Nanobody swaps against a Bacillus carrier domain

A single glutamate, in a loop just after a helix, is the most distinctive residue of this site: one CDR2 of the nanobody lines up several backbone hydrogen bonds to it. It belongs to a carrier domain-containing protein from Bacillus, and the sequence used here may be only one domain of that protein. Carrier domains typically hold a growing or activated molecule on a flexible arm while partner enzymes work on it.

Target sequence: MSTLKTVKENLIQSVIASVLAVISEKGLKPVEELKIDGSPVEYAGDVGMFISALIELHDIFELNFEIDLNEVGTKFLTIESLVEYFMIRIVDEKI

Starting nanobody: DVQLVESGGGLVQAGGSLGLSCAASGTIPYGSRMGWYRQAPGKQREMVATSYQFGKTYYADSAKGRFTISRDNAKNTVYLQMNSLKPEDTAVYYCNYLTYTVPAGRVHYWGQGTQVTVSS

Backbone model:
């Protein structure tokens, strides 16, 4: 259905834009330099800055922060996996 | 890109009420925030109220209990109902739209402002 396809496309674009913007700010790297298969921890600069980014991203989408901090360094190996995480959370809890 | 159209400002007696509205053009990304800021002469612009897309709201202490923000996502419109107005509420009120884009990142859009004047 065209309405469902449009909502799905808008949500994906919104999550990508938010993830890239927040990681870019933490790591002081231009959004254009961030690759979908790149490491969000490396782009953020360190694990502490990445945790700060995760907290902000949960706030943006009005989600409770429920990530086990012991898993943070291994849970999100790529920007793509981070986007997928937020897509699932938003669809399950907000839409 | 995004245009904000504000309305509802004016002159009102202390104790009175006034409603503001702000409509945003275009497709609104998920995760966007819409809200109201105000700036009195000689003061810095300050947040009054913010509405998140899924219903979370925040109010400045000066607005709590008197002002109500609401949002109609279908119309991309945010409203501020102001009750029990005081002379110190006199300011230019600005609609603000905060969003996230590629490649610009975090972007704020501002309306032109609407004057609210509360007479004693």
């Amino acid at each position: 259905m065209s309405t469902l396809k449009t909502v799905k496309e808008n949500l994906i674009q919104s999550v990508i834009a938010s993830v890239l913007a927040v990681i870019s700010e933490k790591g002081l790297k231009p959004v254009e330099e961030l690759k979908i298969d790149g490491s969000p921890v490396e782009y953020a600069g360190d694990v502490g800055m990445f945790i700060s980014a995760l907290i902000e991203l949960h706030d943006i989408f009005e989600l409770n922060f429920e990530i086990d901090l012991n898993e943070v360094g291994t849970k999100f190996l790529t920007i793509e996996s981070l986007v997928e995480y937020f897509m699932i959370r938003i669809v399950d809890e907000k839409i | 890109d995004v245009q904000l159209v504000e309305s509802g400002g004016g002159l009102v007696q202390a104790g009175g009420s006034l409603g503001l509205s702000c409509a945003a053009s275009g497709t609104i990304p998920y995760g966007s925030r819409m809200g109201w800021y105000r700036q009195a002469p000689g003061k810095q612009r300050e947040m009054v109220a913010t509405s998140y897309q899924f219903g979370k709201t925040y109010y400045a202490d000066s607005a709590k209990g008197r002002f109500t923000i609401s949002r109609d996502n279908a119309k991309n419109t945010v409203y501020l109902q102001m009750n029990s107005l005081k002379p110190e509420d006199t300011a230019v009120y600005y609609c603000n739209y905060l969003t996230y884009t590629v490649p610009a990142g975090r972007v704020h859009y501002w309306g032109q402002g609407t004057q609210v004047t509360v007479s004693s």

The glutamate is E62 of the target, and residues are numbered sequentially along each chain as shown. Both the structures and the binding outcomes described here come out of a structure prediction model; none of them was measured.

In the starting model, the binder's Q53, F54, G55 and K56 all make backbone hydrogen bonds to E62. F54 also packs on the target's I90 and K94. Beside them, binder residues R33 and K56 form salt bridges with the target's D59, and Y52 hydrogen-bonds to it. Y30 in CDR1 lies on N10, L11, S14 and I95. In CDR3, Y100 covers the small residues A17 and S18 along with I60, V102 touches A17, P103 touches E32, and R106 pairs with E25 and E56. The site therefore mixes greasy helix faces with a good deal of negative charge. Each trial below is made on the best design so far, called the parent.

Trial 1 is Y58->K, in CDR2. The swap is superior by the score, and K58 joins the parent. Y58 makes only slight contact with the target's D59, while K58 forms a salt bridge with it. A positive side chain facing an acid is a likely reason for the gain. Y30 loses its packing on S14 but keeps its backbone hydrogen bond there.

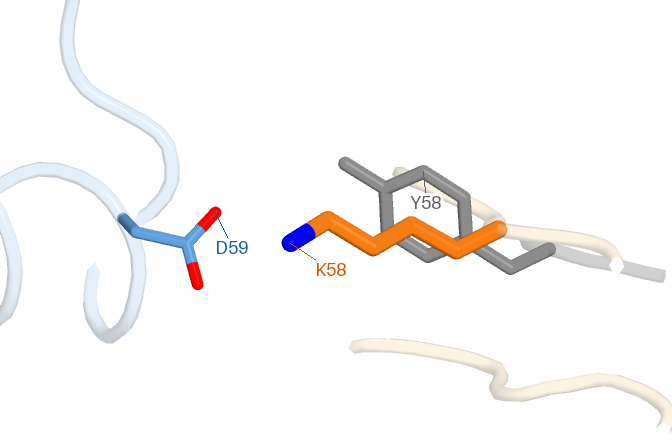
Close-up of Y58->K, with the old side chain gray, the new one orange and the target's D59 blue. In every panel, a dashed line is a polar contact in that particular model; a bond that most other predictions lack is treated as absent in the text.

Trial 2 is Y30->F + F54->L, one swap in CDR1 and one in CDR2. The pair is less likely to bind than the parent, by the model, and is dropped. F30 keeps L11 and picks up F61 and I90 of the target, but gives up N10 and the backbone hydrogen bond to S14. L54 holds E62 and K94 and loses I90. Either change could be the cause, since the two come together.

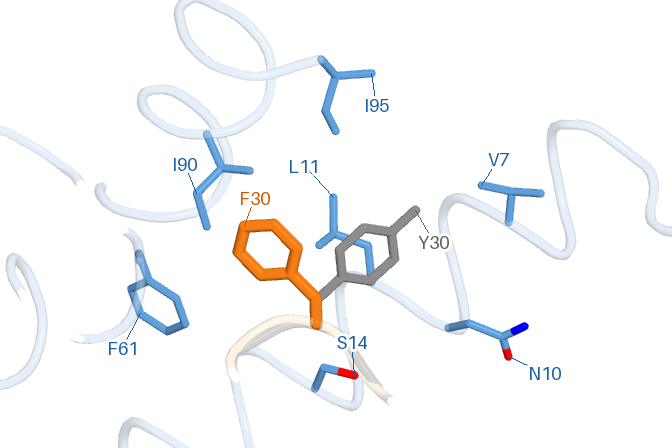
Close-up of Y30->F, made together with F54->L, with the target's V7, N10, L11, S14, F61, I90 and I95.

Trial 3 is F54->V alone. Its predicted affinity is lower than the parent's, so F54 stays. V54 still makes the backbone hydrogen bond to E62 and packs on it, but no longer reaches I90 or K94. Y30 moves onto F61 and I90 and leaves N10. The smaller side chain probably covers too little of the target's surface, and the shift of Y30 does not make up for it.

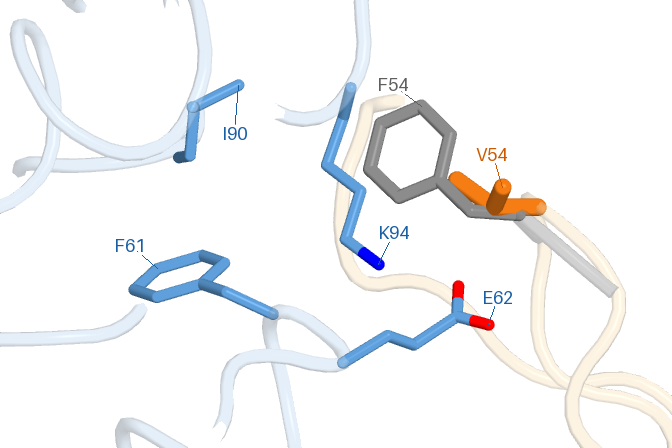
Close-up of F54->V, with the target's F61, E62, I90 and K94.

Trial 4 is R106->Y, in CDR3. By the score it is far inferior, and the parent is unchanged. R106 pairs with two target acids, E25 and E56, and packs on the first. With Y106 the model no longer places the complex with any confidence, so there are no new contacts to read. Tyrosine has no positive charge to offer the two glutamates, which is a plausible reason for the large drop.

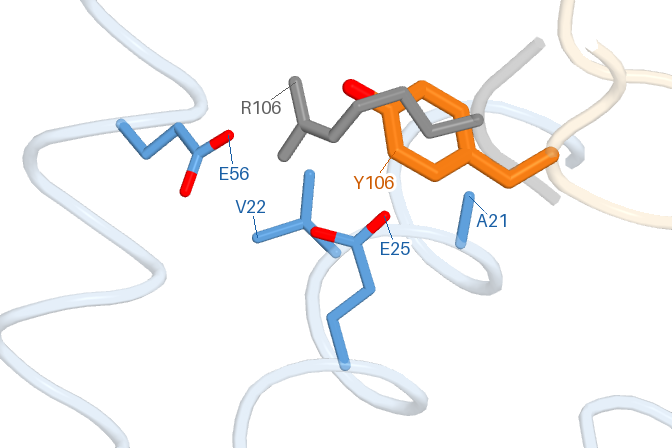
Close-up of R106->Y, with the target's A21, V22, E25 and E56.

Trial 5 is Y30->E + Y100->K, which puts a charge in place of each of two aromatic rings. The double swap is much less likely to bind, by the model, and is not kept. In the parent, Y30 lies on N10 and L11, and Y100 on A17, S18 and I60. Neither new residue can be placed reliably. Charge suits these largely greasy patches poorly, though the trial cannot say which swap does more harm.

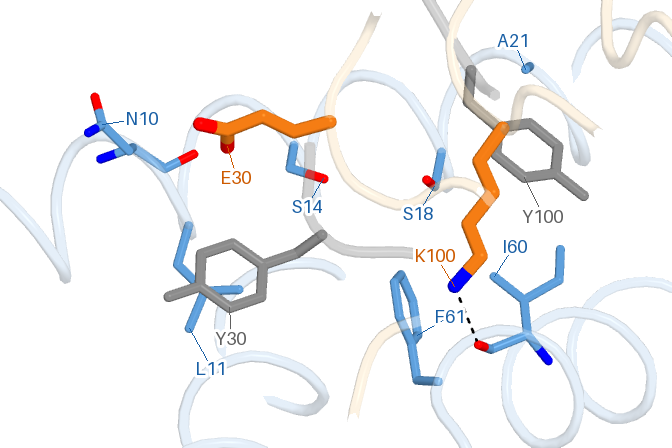
Close-up of Y30->E + Y100->K, with the target's N10, L11, S14, S18, A21, I60 and F61.

Trial 6 is Y30->H, in CDR1. It comes out level with the parent by the score, and Y30 is retained. H30 gives up the packing on L11 and the backbone hydrogen bond to S14. It still packs on N10 and now hydrogen-bonds to it as well. Histidine is both aromatic and polar, so the new bond may offset what is lost.

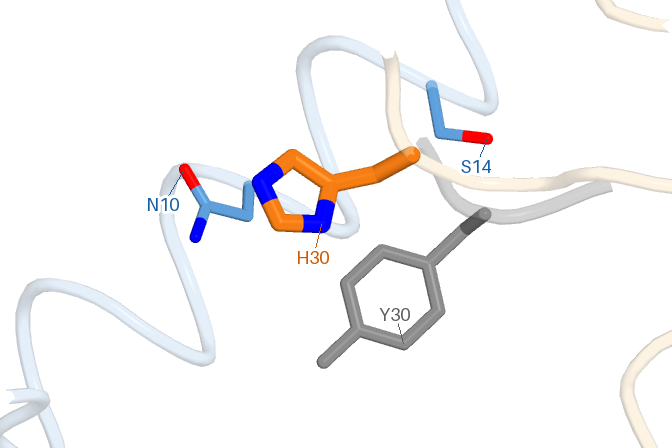
Close-up of Y30->H, with the old binder laid onto the new pose and the target's N10 and S14.

Trial 7 is Y52->G + Q53->V, two neighbors in CDR2. The predicted affinity is higher, and both swaps enter the parent. The contacts do not explain this. Y52 packs on D59 and E62 and hydrogen-bonds to D59, whereas G52 only grazes E62. V53 keeps the backbone hydrogen bond that Q53 makes to E62. R33 also loses its salt bridge with D59. The improvement belongs to the pair, as neither swap is tested alone.

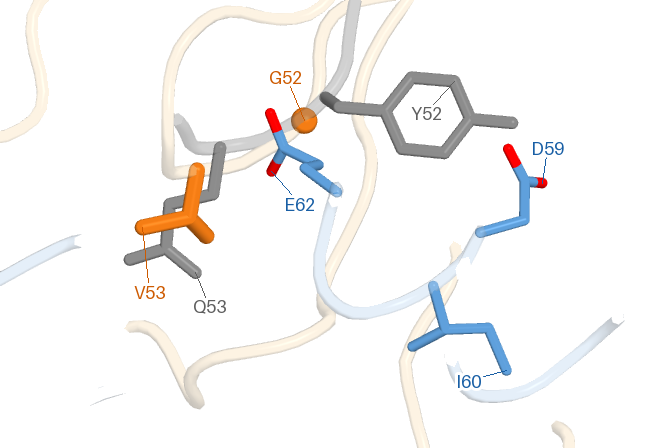
Close-up of Y52->G + Q53->V, with the target's D59, I60 and E62.

Trial 8 is Y30->F, now without any change at F54. The model sees no real difference in binding, and the parent keeps Y30. In this parent, Y30 packs on N10, L11 and I95 and makes its backbone hydrogen bond to S14. F30 does all of that and adds V7. The two residues differ only by a hydroxyl, which seems to matter little here.

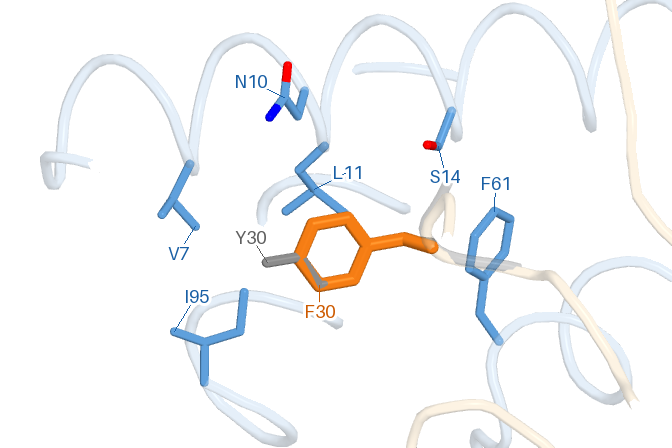
Close-up of Y30->F, with the target's V7, N10, L11, S14, F61 and I95.

Trial 9 is Y30->Q + K58->R. This combination is inferior by the score and goes no further. R58 keeps the salt bridge with D59. Q30 keeps N10 and the backbone hydrogen bond to S14 but loses L11 and I95, while G55 loses its backbone hydrogen bond to E62 and F54 gains F61. The loss of an aromatic ring at position 30 is a reasonable suspect, but the two swaps are not separated.

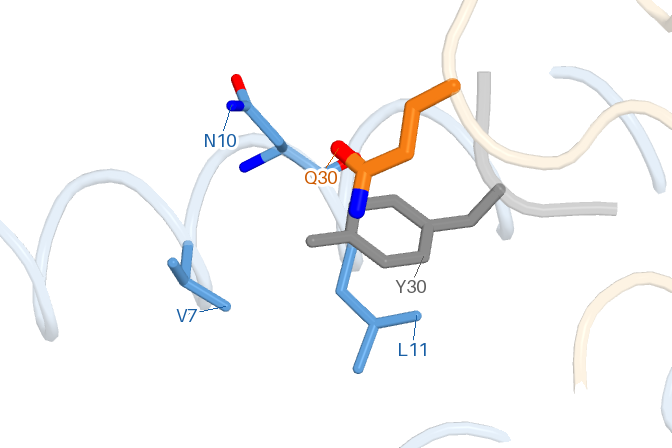
Close-up of Y30->Q, made together with K58->R, with the old binder laid onto the new pose and the target's V7, N10 and L11.

Trial 10 is F54->W, in CDR2. Predicted affinity is essentially unchanged, so F54 remains. W54 keeps every contact of F54, on E62, I90 and K94, and adds F61. Meanwhile Y30 comes off I95. A larger aromatic ring evidently fits in the model, but the extra contact brings no predicted benefit.

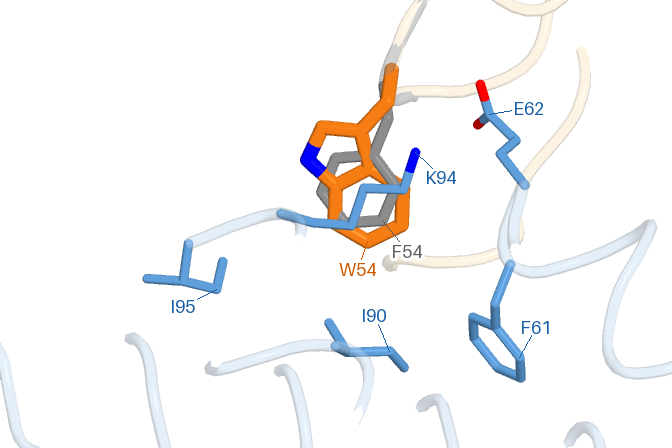
Close-up of F54->W, with the target's F61, E62, I90, K94 and I95.

Trial 11 is Y100->M, in CDR3. The new design is less likely to bind, by the model, and Y100 stays. M100 still packs on A17 and S18 but lets go of I60. Elsewhere F54 gains F61 and Y30 loses I95. Methionine is greasy but lacks a flat ring, and that may be why it covers this patch less well.

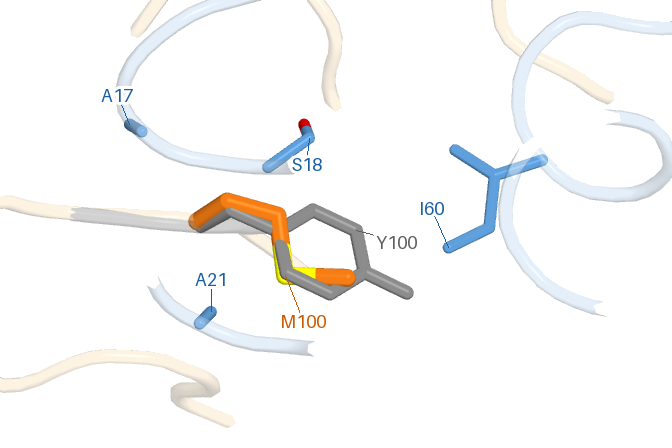
Close-up of Y100->M, with the target's A17, S18, A21 and I60.

Trial 12 is R33->K + Y100->L, joining CDR1 and CDR3. By the score the result is far inferior, and the parent stands. R33 has only a slight contact with E62 at this stage, while Y100 packs on A17, S18 and I60. The model gives no trustworthy placement for either new residue. Losing the ring at position 100 could be part of the problem, but the R33 swap cannot be ruled out.

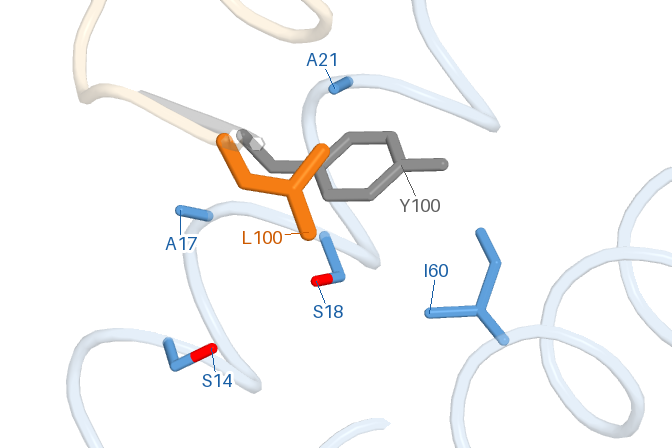
Close-up of Y100->L, made together with R33->K, with the target's S14, A17, S18, A21 and I60.

Trial 13 is F54->V + G55->S, side by side in CDR2. Predicted affinity is much lower, and neither swap is carried forward. Both residues keep their backbone hydrogen bonds to E62, but V54 again loses I90 and K94. Y30 lets go of N10, S14 and I95 and turns to F61 and I90, with a side-chain hydrogen bond to the backbone of F61. The small V54 probably contributes, as it does in trial 3; what S55 adds is unknown.

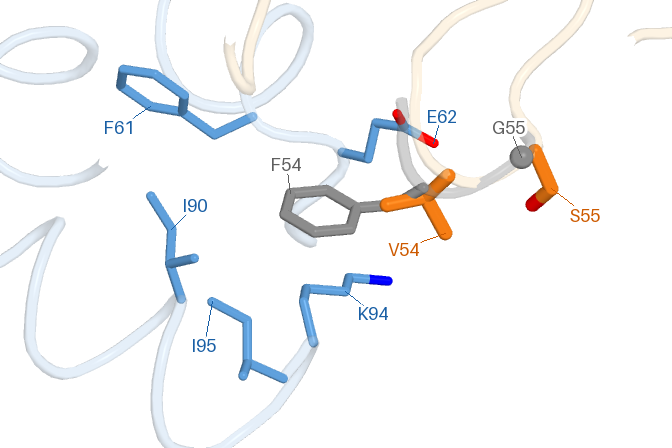
Close-up of F54->V + G55->S, with the target's F61, E62, I90, K94 and I95.

Trial 14 is Y100->F, in CDR3. It scores about even with the parent, which keeps Y100. F100 holds A17, S18 and I60 and reaches A21 as well. F54 gains F61, and Y30 loses I95. The ring is preserved and only the hydroxyl goes, which fits the lack of change.

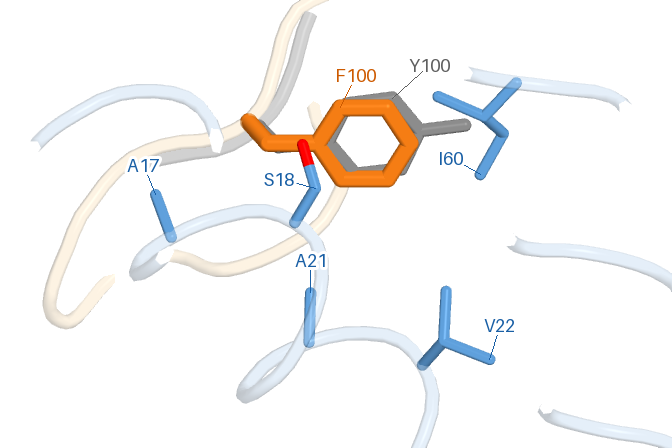
Close-up of Y100->F, with the target's A17, S18, A21, V22 and I60.

Trial 15 is G52->S, at a position already altered in the parent. The swap is much less likely to bind, by the model, and G52 stays. S52 hydrogen-bonds to E62, and R33 forms a salt bridge with the same residue. At the same time V53 and F54 lose their backbone hydrogen bonds to E62, and F54 loses I90. The new polar contacts probably come at the expense of this better arrangement.

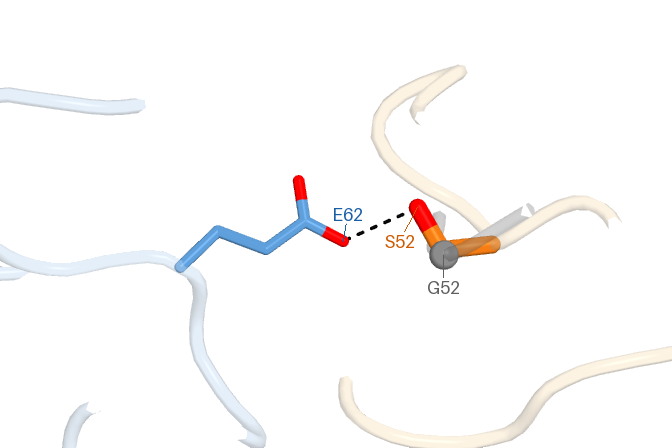
Close-up of G52->S, with the target's E62.

Trial 16 is Y100->H. It is inferior by the score, and Y100 is kept. On paper H100 looks well placed: it packs on A17, S18, A21 and I60 and hydrogen-bonds to S18. The contact list therefore does not account for the drop. One possible reason is that histidine is more polar than tyrosine or phenylalanine, which is a cost against a mostly greasy patch.

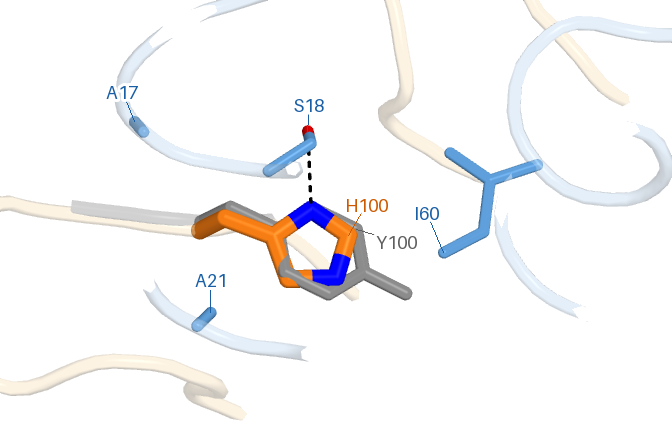
Close-up of Y100->H, with the target's A17, S18, A21 and I60.

Trial 17 is P29->G + Y100->F, in CDR1 and CDR3. Its predicted affinity is higher, and both swaps join the parent. F100 packs on A17, S18, A21 and I60, just as in trial 14, where it makes no difference by itself. G29 only brushes S14, while P29 touches N10 and S14 lightly. Y30 loses I95, and R106 loses its packing on E25. The contacts leave the gain unexplained; P29->G may matter, alone or with F100, but it is never tested separately.

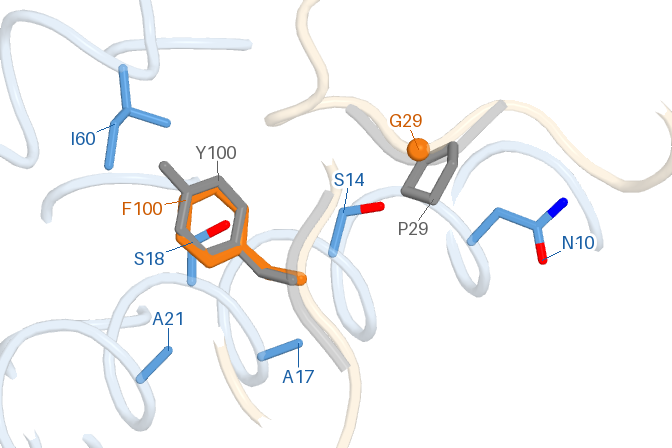
Close-up of P29->G + Y100->F, with the target's N10, S14, A17, S18, A21 and I60.

The parent after trial 17 is the best design overall, and by the score it is far superior to the starting nanobody. It carries P29->G, Y52->G, Q53->V, Y58->K and Y100->F.

Final design: DVQLVESGGGLVQAGGSLGLSCAASGTIGYGSRMGWYRQAPGKQREMVATSGVFGKTKYADSAKGRFTISRDNAKNTVYLQMNSLKPEDTAVYYCNYLTFTVPAGRVHYWGQGTQVTVSS

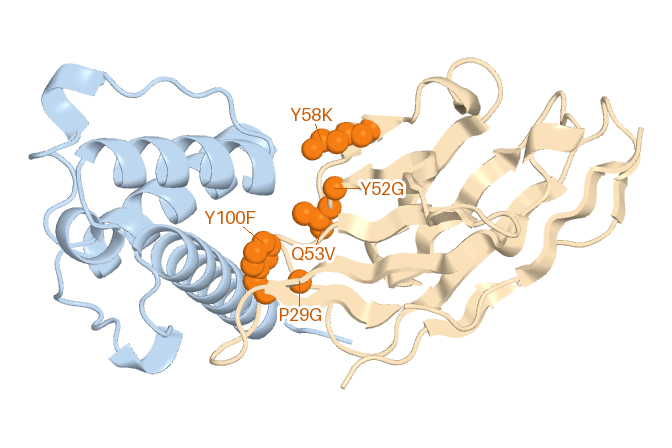
The whole final complex, with the target pale blue, the binder pale orange and the side chains that differ from the start as orange spheres.

What does this target want from a binder? The predictions favor a flat aromatic residue at position 100, against A17, S18, A21 and I60. Tyrosine and phenylalanine are equivalent there, methionine and histidine are worse, and leucine and lysine appear only in pairs that fail badly. Position 54 also calls for a large aromatic side chain, over E62, I90 and K94: phenylalanine and tryptophan score alike, and valine is worse. Leucine loses too, but only alongside another swap.

Position 30, near N10, L11 and S14, is more forgiving. Tyrosine, phenylalanine and histidine score about the same; glutamine and glutamate appear only in losing pairs, so doubt remains about them.

The target's acids favor positive partners. K58 facing D59 is a predicted gain, and R106 between E25 and E56 looks essential against the one alternative tried, tyrosine. K56, which also pairs with D59, is never varied. Around E62, the predictions favor leaving the CDR2 backbone free to make its hydrogen bonds. Glycine at 52 is far better than serine in the present parent, even though serine adds a hydrogen bond of its own. The things to avoid are a small side chain at 54, loss of the ring at 100, loss of the charge at 106, and polar additions at 52 that disturb the backbone's hold on E62. Counting contacts is not enough, since two of the gains come with fewer of them in places.